# Supplementary note: stepwise changes to a nanobody against an HPr family phosphocarrier protein

The target is an HPr family phosphocarrier protein from *Desulfogranum marinum*.

Target sequence: MSQVIASYNIGNSKGVHGRVATKLAEIALEFDVEVLIEHNGSQVSCDSILDVLSMALVHGSEVQVILSGEKARSALVEIGAVLTAENDP

Starting nanobody sequence: DVQLVESGGGSVQAGGSLRLSCAASGKTFSIDVMGWFRQAPGKEREGVAAGLRGEKILYYADSVKGRFTVSLDNAENTVYLQMNSLKPEDTALYYCAASTKDYENNLKVENYDYWGQGTQVTVSS

Here is the predicted structure of the unmutated complex.
Amino acid sequence: MSQVIASYNIGNSKGVHGRVATKLAEIALEFDVEVLIEHNGSQVSCDSILDVLSMALVHGSEVQVILSGEKARSALVEIGAVLTAENDP
Amino acid sequence: DVQLVESGGGSVQAGGSLRLSCAASGKTFSIDVMGWFRQAPGKEREGVAAGLRGEKILYYADSVKGRFTVSLDNAENTVYLQMNSLKPEDTALYYCAASTKDYENNLKVENYDYWGQGTQVTVSS
């Protein structure tokens, strides 16, 4: 059993708002993985859209993502794309 | 032809720390992933930690999470393993390994093309 860890800077000019948070939750469900986001010592699960929104991640925020599950590496590709994209998913 | 040379092994008491290094030489431009494996007496070789070259994507076995840190120096083709809070269960021969491909699971022995000779880590209680 293993974890996959990576860091990204938030690319969306509006930050991680509702549409972004929803897409992150959808990816976690689709790949059957746990996705944790860490920023400034706080860590939340992407399963909770409200918790993700509470992090108030703005454009340029650096976050660490921690994925667990059999398809974690494949899910990371999608998570990274969403977090770094300039436009909404 | 890639050669891997480990260093930094030794003996330490439980709770101690060690830092392993592995230098790659030869046709290193083809290496995508470098990692650490270990084999305790009577057990199968298992993945410990790994990282992709050029990207900061890191892999850790659950048994070492929070205690071990893997890092890569891409300019020098060197991978490191910082081992903290060592336990007697961490006693093993530690191998450096390199792969020419990025796999779904980079902690699997069968996914690695090149291997070092290993460095012994012994943790006494």

Every structure and every outcome below comes from a computational model judging predicted interfaces; none is measured. Residues are numbered sequentially along each chain.

## 1. E104R

The change is E104R, in CDR3 of the binder. Summary for E104R: a large predicted setback, so the incumbent, here the starting design, stays. In the incumbent, E104 packs against target K71 and R73, and its side chain hydrogen-bonds to S74 and to the backbone of R73 and S74. The model offers no trustworthy placement for R104, so its new contacts are unknown. A likely reason is charge: arginine brings a positive group to a patch where the target already presents K71 and R73.

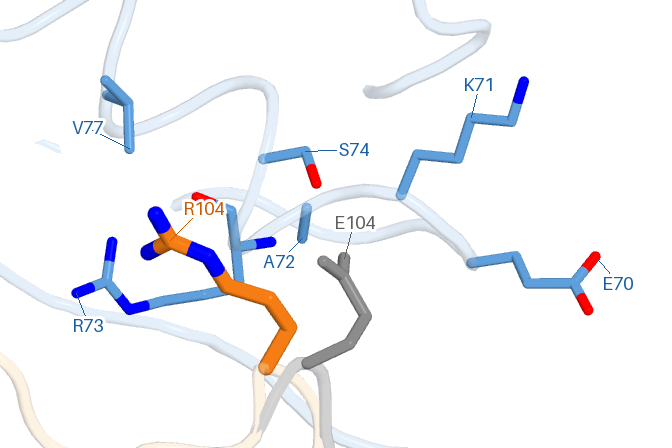
Close-up of E104R laid onto the earlier design's pose, with the old side chain gray, the new one orange and target residues E70, K71, A72, R73, S74 and V77 blue. Throughout, dashed lines are the polar contacts of just the one model drawn; the text counts only contacts that most of the models share.

## 2. L107P

The change is L107P, further along CDR3. L107P, predicted call: far worse, and the incumbent is kept. L107 makes only slight contact with target S2, so little direct contact is at stake. The variant's interface is not predicted reliably. Proline restricts the backbone, and the inference is that this disturbs the shape of CDR3 more than it costs any contact of the leucine itself.

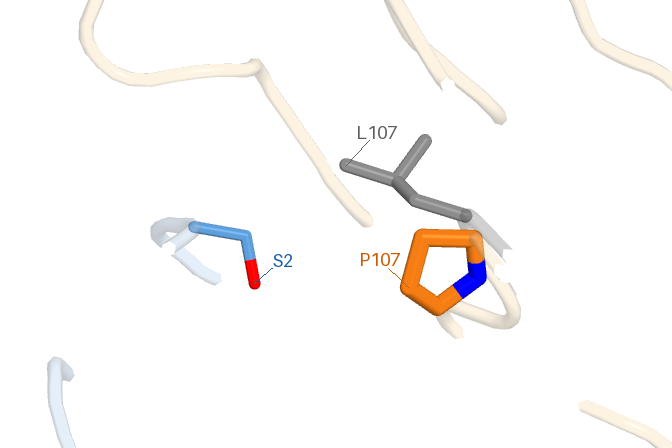
Close-up of L107P laid onto the earlier design's pose, with target residue S2.

## 3. D102R and E104D

Two CDR3 changes come together, D102R and E104D. It is through D102R and E104D that the binder is modified, and its predicted affinity for the target falls sharply; the incumbent stands. D102 forms a salt bridge with target R73, while E104 makes the contacts with K71, R73 and S74 described in step 1. Neither replacement is placed with confidence. Arginine at 102 would set positive charge near R73, and aspartate at 104 keeps the negative charge on a shorter side chain. Either could plausibly hurt, but the pair cannot show how much each contributes.

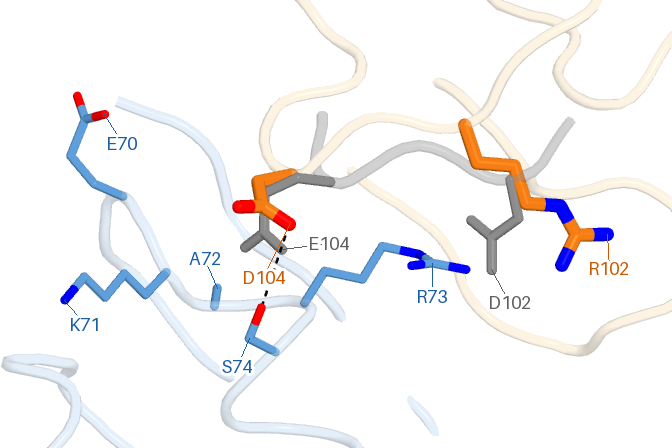
Close-up of D102R and E104D, with target residues E70, K71, A72, R73 and S74.

## 4. Y59T

The change is Y59T, in CDR2. Following Y59T, this binder is predicted to bind the target less tightly, and the incumbent remains. Y59 packs against target V4 and R73 and also hydrogen-bonds to R73. T59 keeps only light contact with S2, Q3 and V4. Elsewhere, the backbone of binder Y103 gains a hydrogen bond to R73, which evidently does not make up the difference in the prediction. The probable cause is size: threonine is too small to replace the broad contact of an aromatic ring.

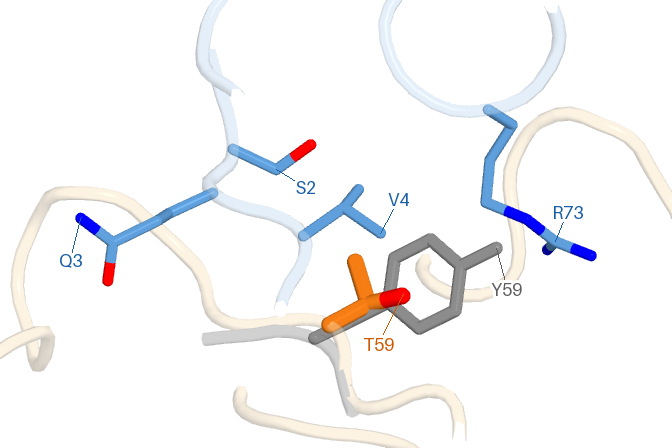
Close-up of Y59T, with target residues S2, Q3, V4 and R73.

## 5. E104S

The change is E104S, back in CDR3. Summary for E104S: a large setback by prediction, leaving the incumbent in place. The glutamate's packing on K71 and R73 and its hydrogen bonds around R73 and S74 are the contacts at risk, and the model does not settle on a dependable pose for S104. Serine is polar but short and uncharged, so it probably cannot supply either the reach or the negative charge that glutamate brings to this basic patch.

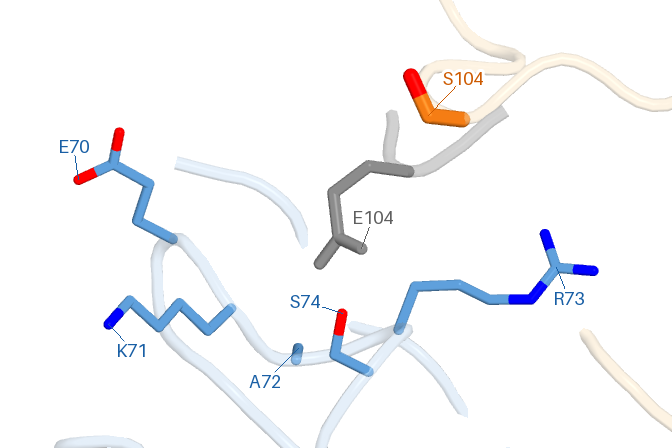
Close-up of E104S, with target residues E70, K71, A72, R73 and S74.

## 6. Y59H

The change is Y59H, in CDR2. Y59H, predicted call: far worse, with no change of incumbent. Tyrosine's packing on V4 and R73 and its hydrogen bond to R73 are again what is being replaced. H59 has no reliably predicted contacts. Histidine is aromatic, but its ring is smaller and more polar than tyrosine's, which may suit the space beside V4 poorly.

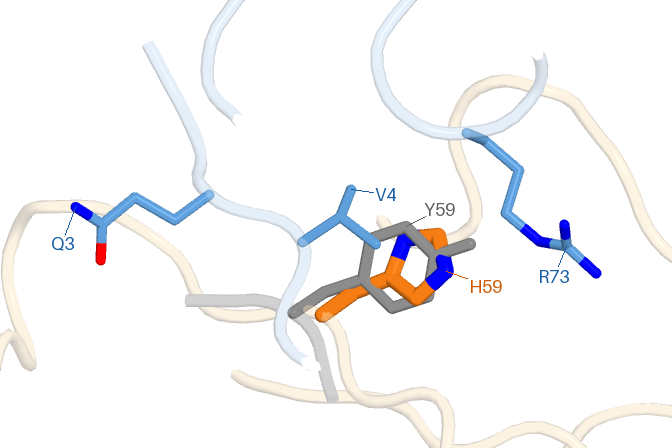
Close-up of Y59H, with target residues Q3, V4 and R73.

## 7. I57P and Y59H

Two CDR2 changes are made together, I57P and Y59H. It is through I57P and Y59H that the binder is modified, and its predicted affinity for the target falls by a wide margin; the incumbent is retained. I57 packs against target L76, a contact between two greasy side chains, and Y59 covers V4 and R73. The model is unsure of the position of both new residues. Y59H alone is already predicted to be far worse, so this pair does not reveal what I57P does by itself, although proline's rigidity is a reasonable concern.

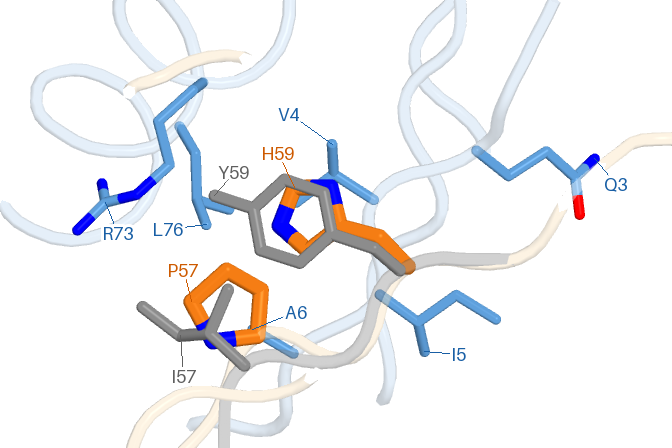
Close-up of I57P and Y59H laid onto the earlier design's pose, with target residues Q3, V4, I5, A6, R73 and L76.

## 8. Y59Q

The change is Y59Q, in CDR2. Following Y59Q, this binder is expected to bind the target less tightly, and the incumbent holds. Glutamine can hydrogen-bond, as tyrosine does to R73, but it has no ring to lay against V4 and R73. Its pose is too uncertain to list contacts. The inference is that polarity without aromatic surface is not enough here.

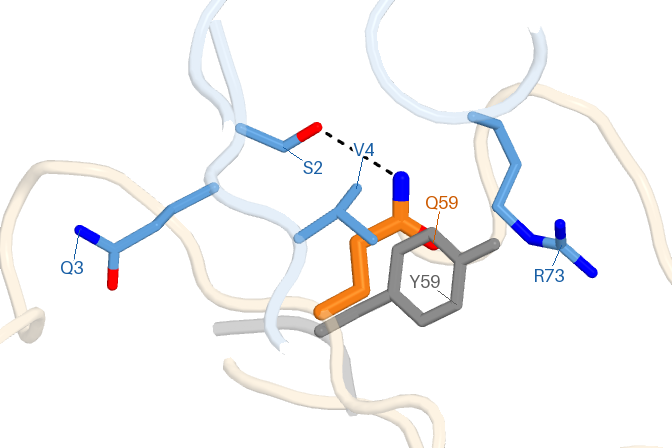
Close-up of Y59Q, with target residues S2, Q3, V4 and R73.

## 9. Y59D

The change is Y59D, at the same CDR2 position. Summary for Y59D: a large setback in the prediction, and the incumbent is unchanged. Aspartate could in principle attract the positive charge of R73, yet no confident placement shows it doing so. It is also small and charged where tyrosine packs on V4. The likely lesson is that a possible attraction to R73 does not offset the lost aromatic surface.

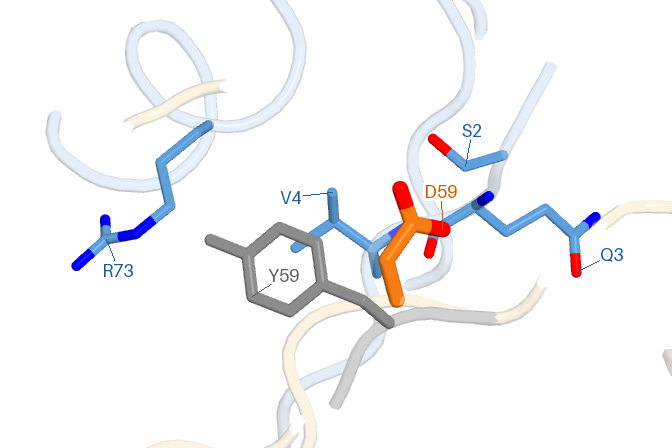
Close-up of Y59D laid onto the earlier design's pose, with target residues S2, Q3, V4 and R73.

## 10. Y103Q

The change is Y103Q, in CDR3 between D102 and E104. Y103Q, predicted call: no real difference, so the incumbent is kept. Y103 has only marginal contact with target R73, and Q103 has the same. With so little of the side chain engaged before or after, a flat result is unsurprising.

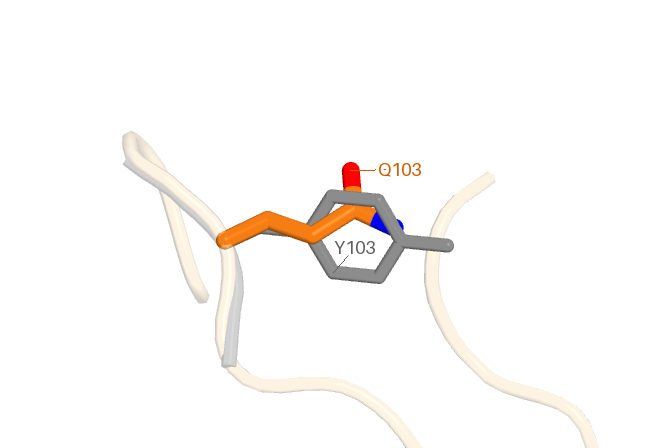
Close-up of Y103Q, with no target residue near enough to be drawn.

## 11. I57L

The change is I57L, in CDR2. It is through I57L that the binder is modified, and its predicted affinity for the target falls steeply; the incumbent stays. I57 packs on target L76. Leucine is equally greasy and about the same size, but differently branched, and the model cannot place it securely. Loss of hydrophobic character therefore cannot be the explanation; a dependence on side-chain shape is possible, though the contacts do not establish it.

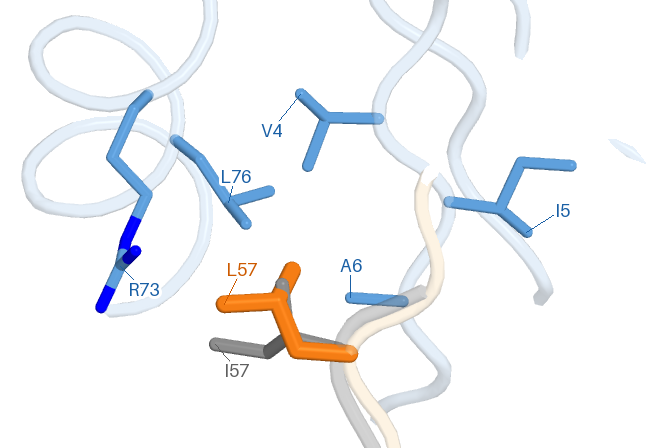
Close-up of I57L, with target residues V4, I5, A6, R73 and L76.

## 12. L107M

The change is L107M, in CDR3. Following L107M, this binder is predicted to bind the target much more tightly, and it becomes the incumbent. Where L107 only grazes S2, M107 packs against it. Other contacts shift too: binder E55 gains a salt bridge with R73 and K65 packs on I5, while Y59 loses its hydrogen bond to R73. Methionine is longer and more flexible than leucine, which may help it reach S2, but the gain could equally owe much to the rearrangement elsewhere.

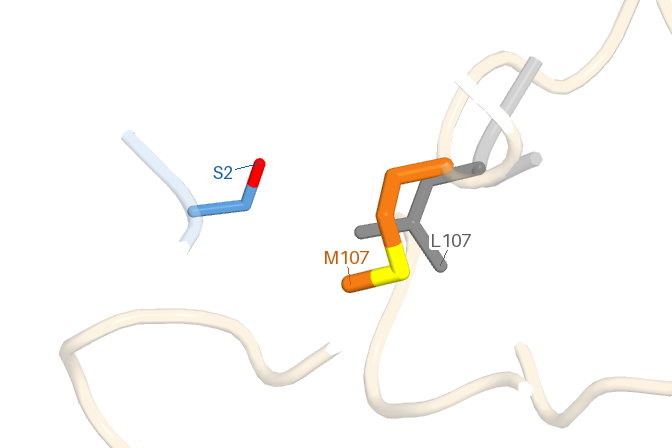
Close-up of L107M, with target residue S2.

## 13. Y59F

The change is Y59F, in CDR2 of the new incumbent. Summary for Y59F: a predicted improvement, and the variant is carried forward. In the incumbent, Y59 packs on V4 without a hydrogen bond to R73; F59 packs on both V4 and R73. The gain comes despite losses elsewhere: the E55 salt bridge with R73, the packing of I57 on R73 and that of M107 on S2. Phenylalanine keeps the aromatic ring and drops a hydroxyl that was no longer bonding to R73, a plausible reason why its removal is tolerated.

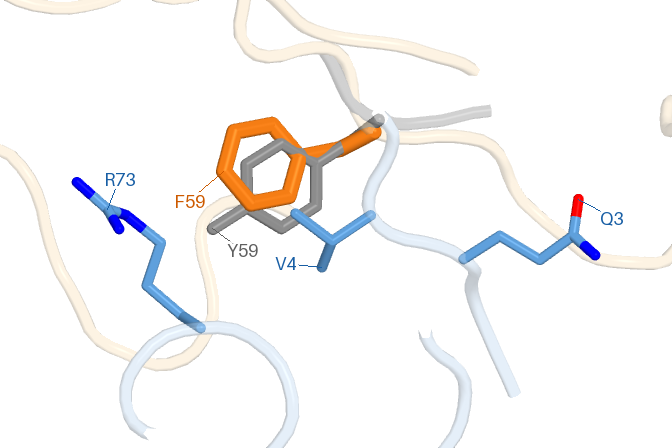
Close-up of Y59F, with target residues Q3, V4 and R73.

## 14. K56D

The change is K56D, in CDR2. K56D, predicted call: no clear difference, and the incumbent remains. K56 lies at the margin of the interface, lightly touching I5, A6 and S7, and D56 does likewise. Reversing the charge matters little in the prediction, probably because the side chain has no strong partner on the target.

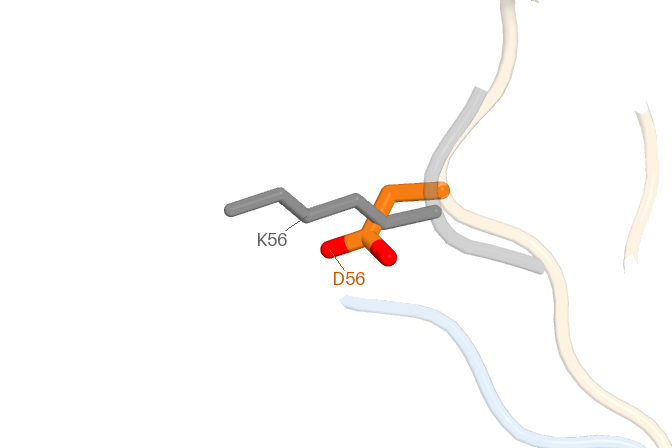
Close-up of K56D, with no target residue near enough to be drawn.

## 15. D102F

The change is D102F, in CDR3. It is through D102F that the binder is modified, and its predicted affinity for the target falls heavily; the incumbent is kept. D102 holds a salt bridge with R73. Phenylalanine has no charge with which to replace it, and its own contacts are not resolved with any confidence. Loss of the charge pairing is the simplest inference.

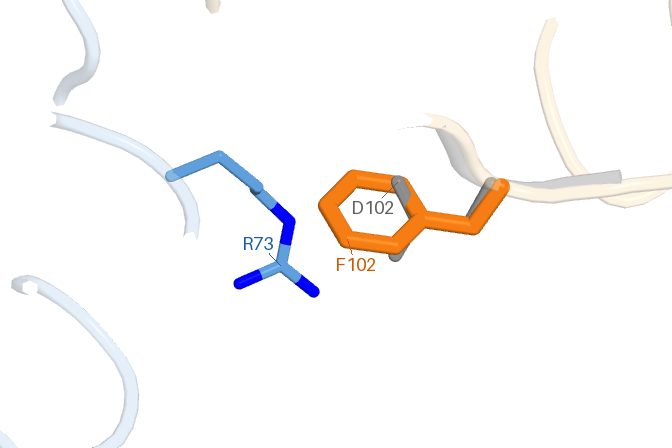
Close-up of D102F laid onto the earlier design's pose, with target residue R73.

## 16. Y103L

The change is Y103L, in CDR3. Following Y103L, this binder is predicted to bind the target far less tightly, so the incumbent stands. Yet L103 meets R73 just as lightly as Y103 does. The contacts do not explain the drop, nor why glutamine is tolerated here in the earlier background.

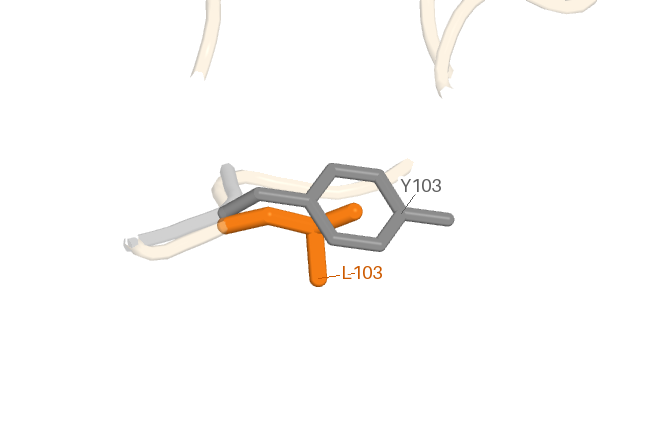
Close-up of Y103L, with no target residue near enough to be drawn.

## 17. F59P

The change is F59P, in CDR2. Summary for F59P: a large setback, as predicted, and the incumbent is unchanged. F59 packs on V4 and R73. Proline removes the aromatic ring and stiffens the backbone, and no dependable pose emerges. Both effects probably count against it.

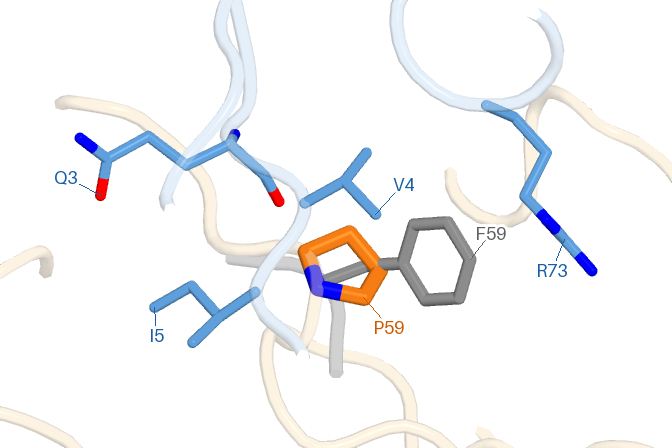
Close-up of F59P laid onto the earlier design's pose, with target residues Q3, V4, I5 and R73.

## 18. L58F and F59W

Two neighboring CDR2 changes come together, L58F and F59W. L58F with F59W, predicted call: better, and the pair is carried forward. Residue 58 keeps its backbone-to-backbone hydrogen bond with I5, and W59 packs on V4 and R73 as F59 did. Elsewhere, K65 now packs on I66 and M107 again packs on S2. Tryptophan's larger aromatic surface may help, but the two changes are not separated, so neither earns the credit alone.

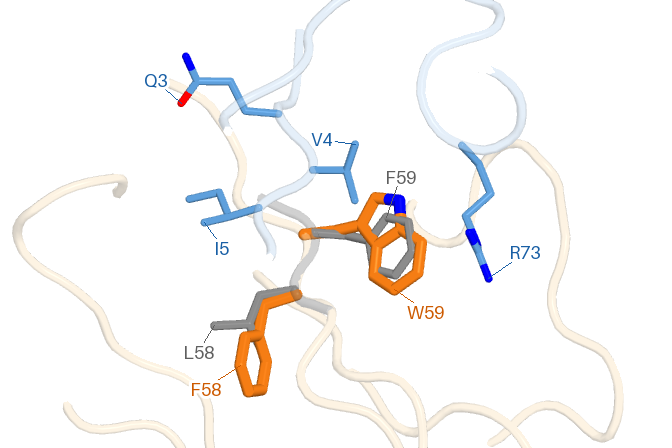
Close-up of L58F and F59W, with target residues Q3, V4, I5 and R73.

## The resulting design

The overall best is the design from step 18, which differs from the start by L58F, Y59W and L107M. It is predicted to bind far better than the starting nanobody, with a confidently predicted interface.

Final nanobody sequence: DVQLVESGGGSVQAGGSLRLSCAASGKTFSIDVMGWFRQAPGKEREGVAAGLRGEKIFWYADSVKGRFTVSLDNAENTVYLQMNSLKPEDTALYYCAASTKDYENNMKVENYDYWGQGTQVTVSS

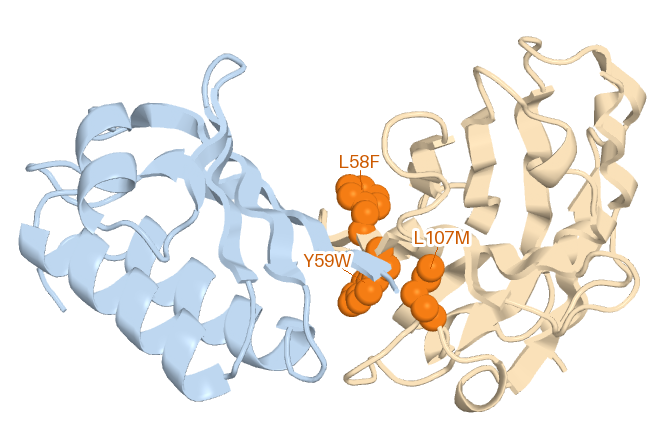
The whole final complex, with the target pale blue, the binder pale orange and the side chains that differ from the start shown as orange spheres.

## What this target wants from a binder

The predictions favor a binder that pairs an aromatic CDR2 with an acidic stretch of CDR3. At position 59, a large aromatic residue should cover V4 and R73: phenylalanine improves on tyrosine, and tryptophan does well alongside L58F. Threonine, glutamine, aspartate, histidine and proline all fare worse there. At position 57, isoleucine against L76 is best left alone, since even leucine is predicted to be far worse.

In CDR3, the basic residues K71 and R73 call for negative charge. Glutamate at 104 also bonds around S74, and arginine or serine in its place is strongly disfavored; aspartate there is tested only alongside D102R, so its own effect stays open. Aspartate at 102 pairs with R73 and should be kept. At 107, methionine is favored and proline is to be avoided.

The edge of the binder along target residues M1, Q3 and I5 relies on backbone hydrogen bonds from 58, Y60 and D62, so preserving the backbone's course there is prudent, although Y60 and D62 are never varied. Position 56 appears permissive. Position 103 needs caution: glutamine is neutral, leucine is far worse, and the contacts do not say why.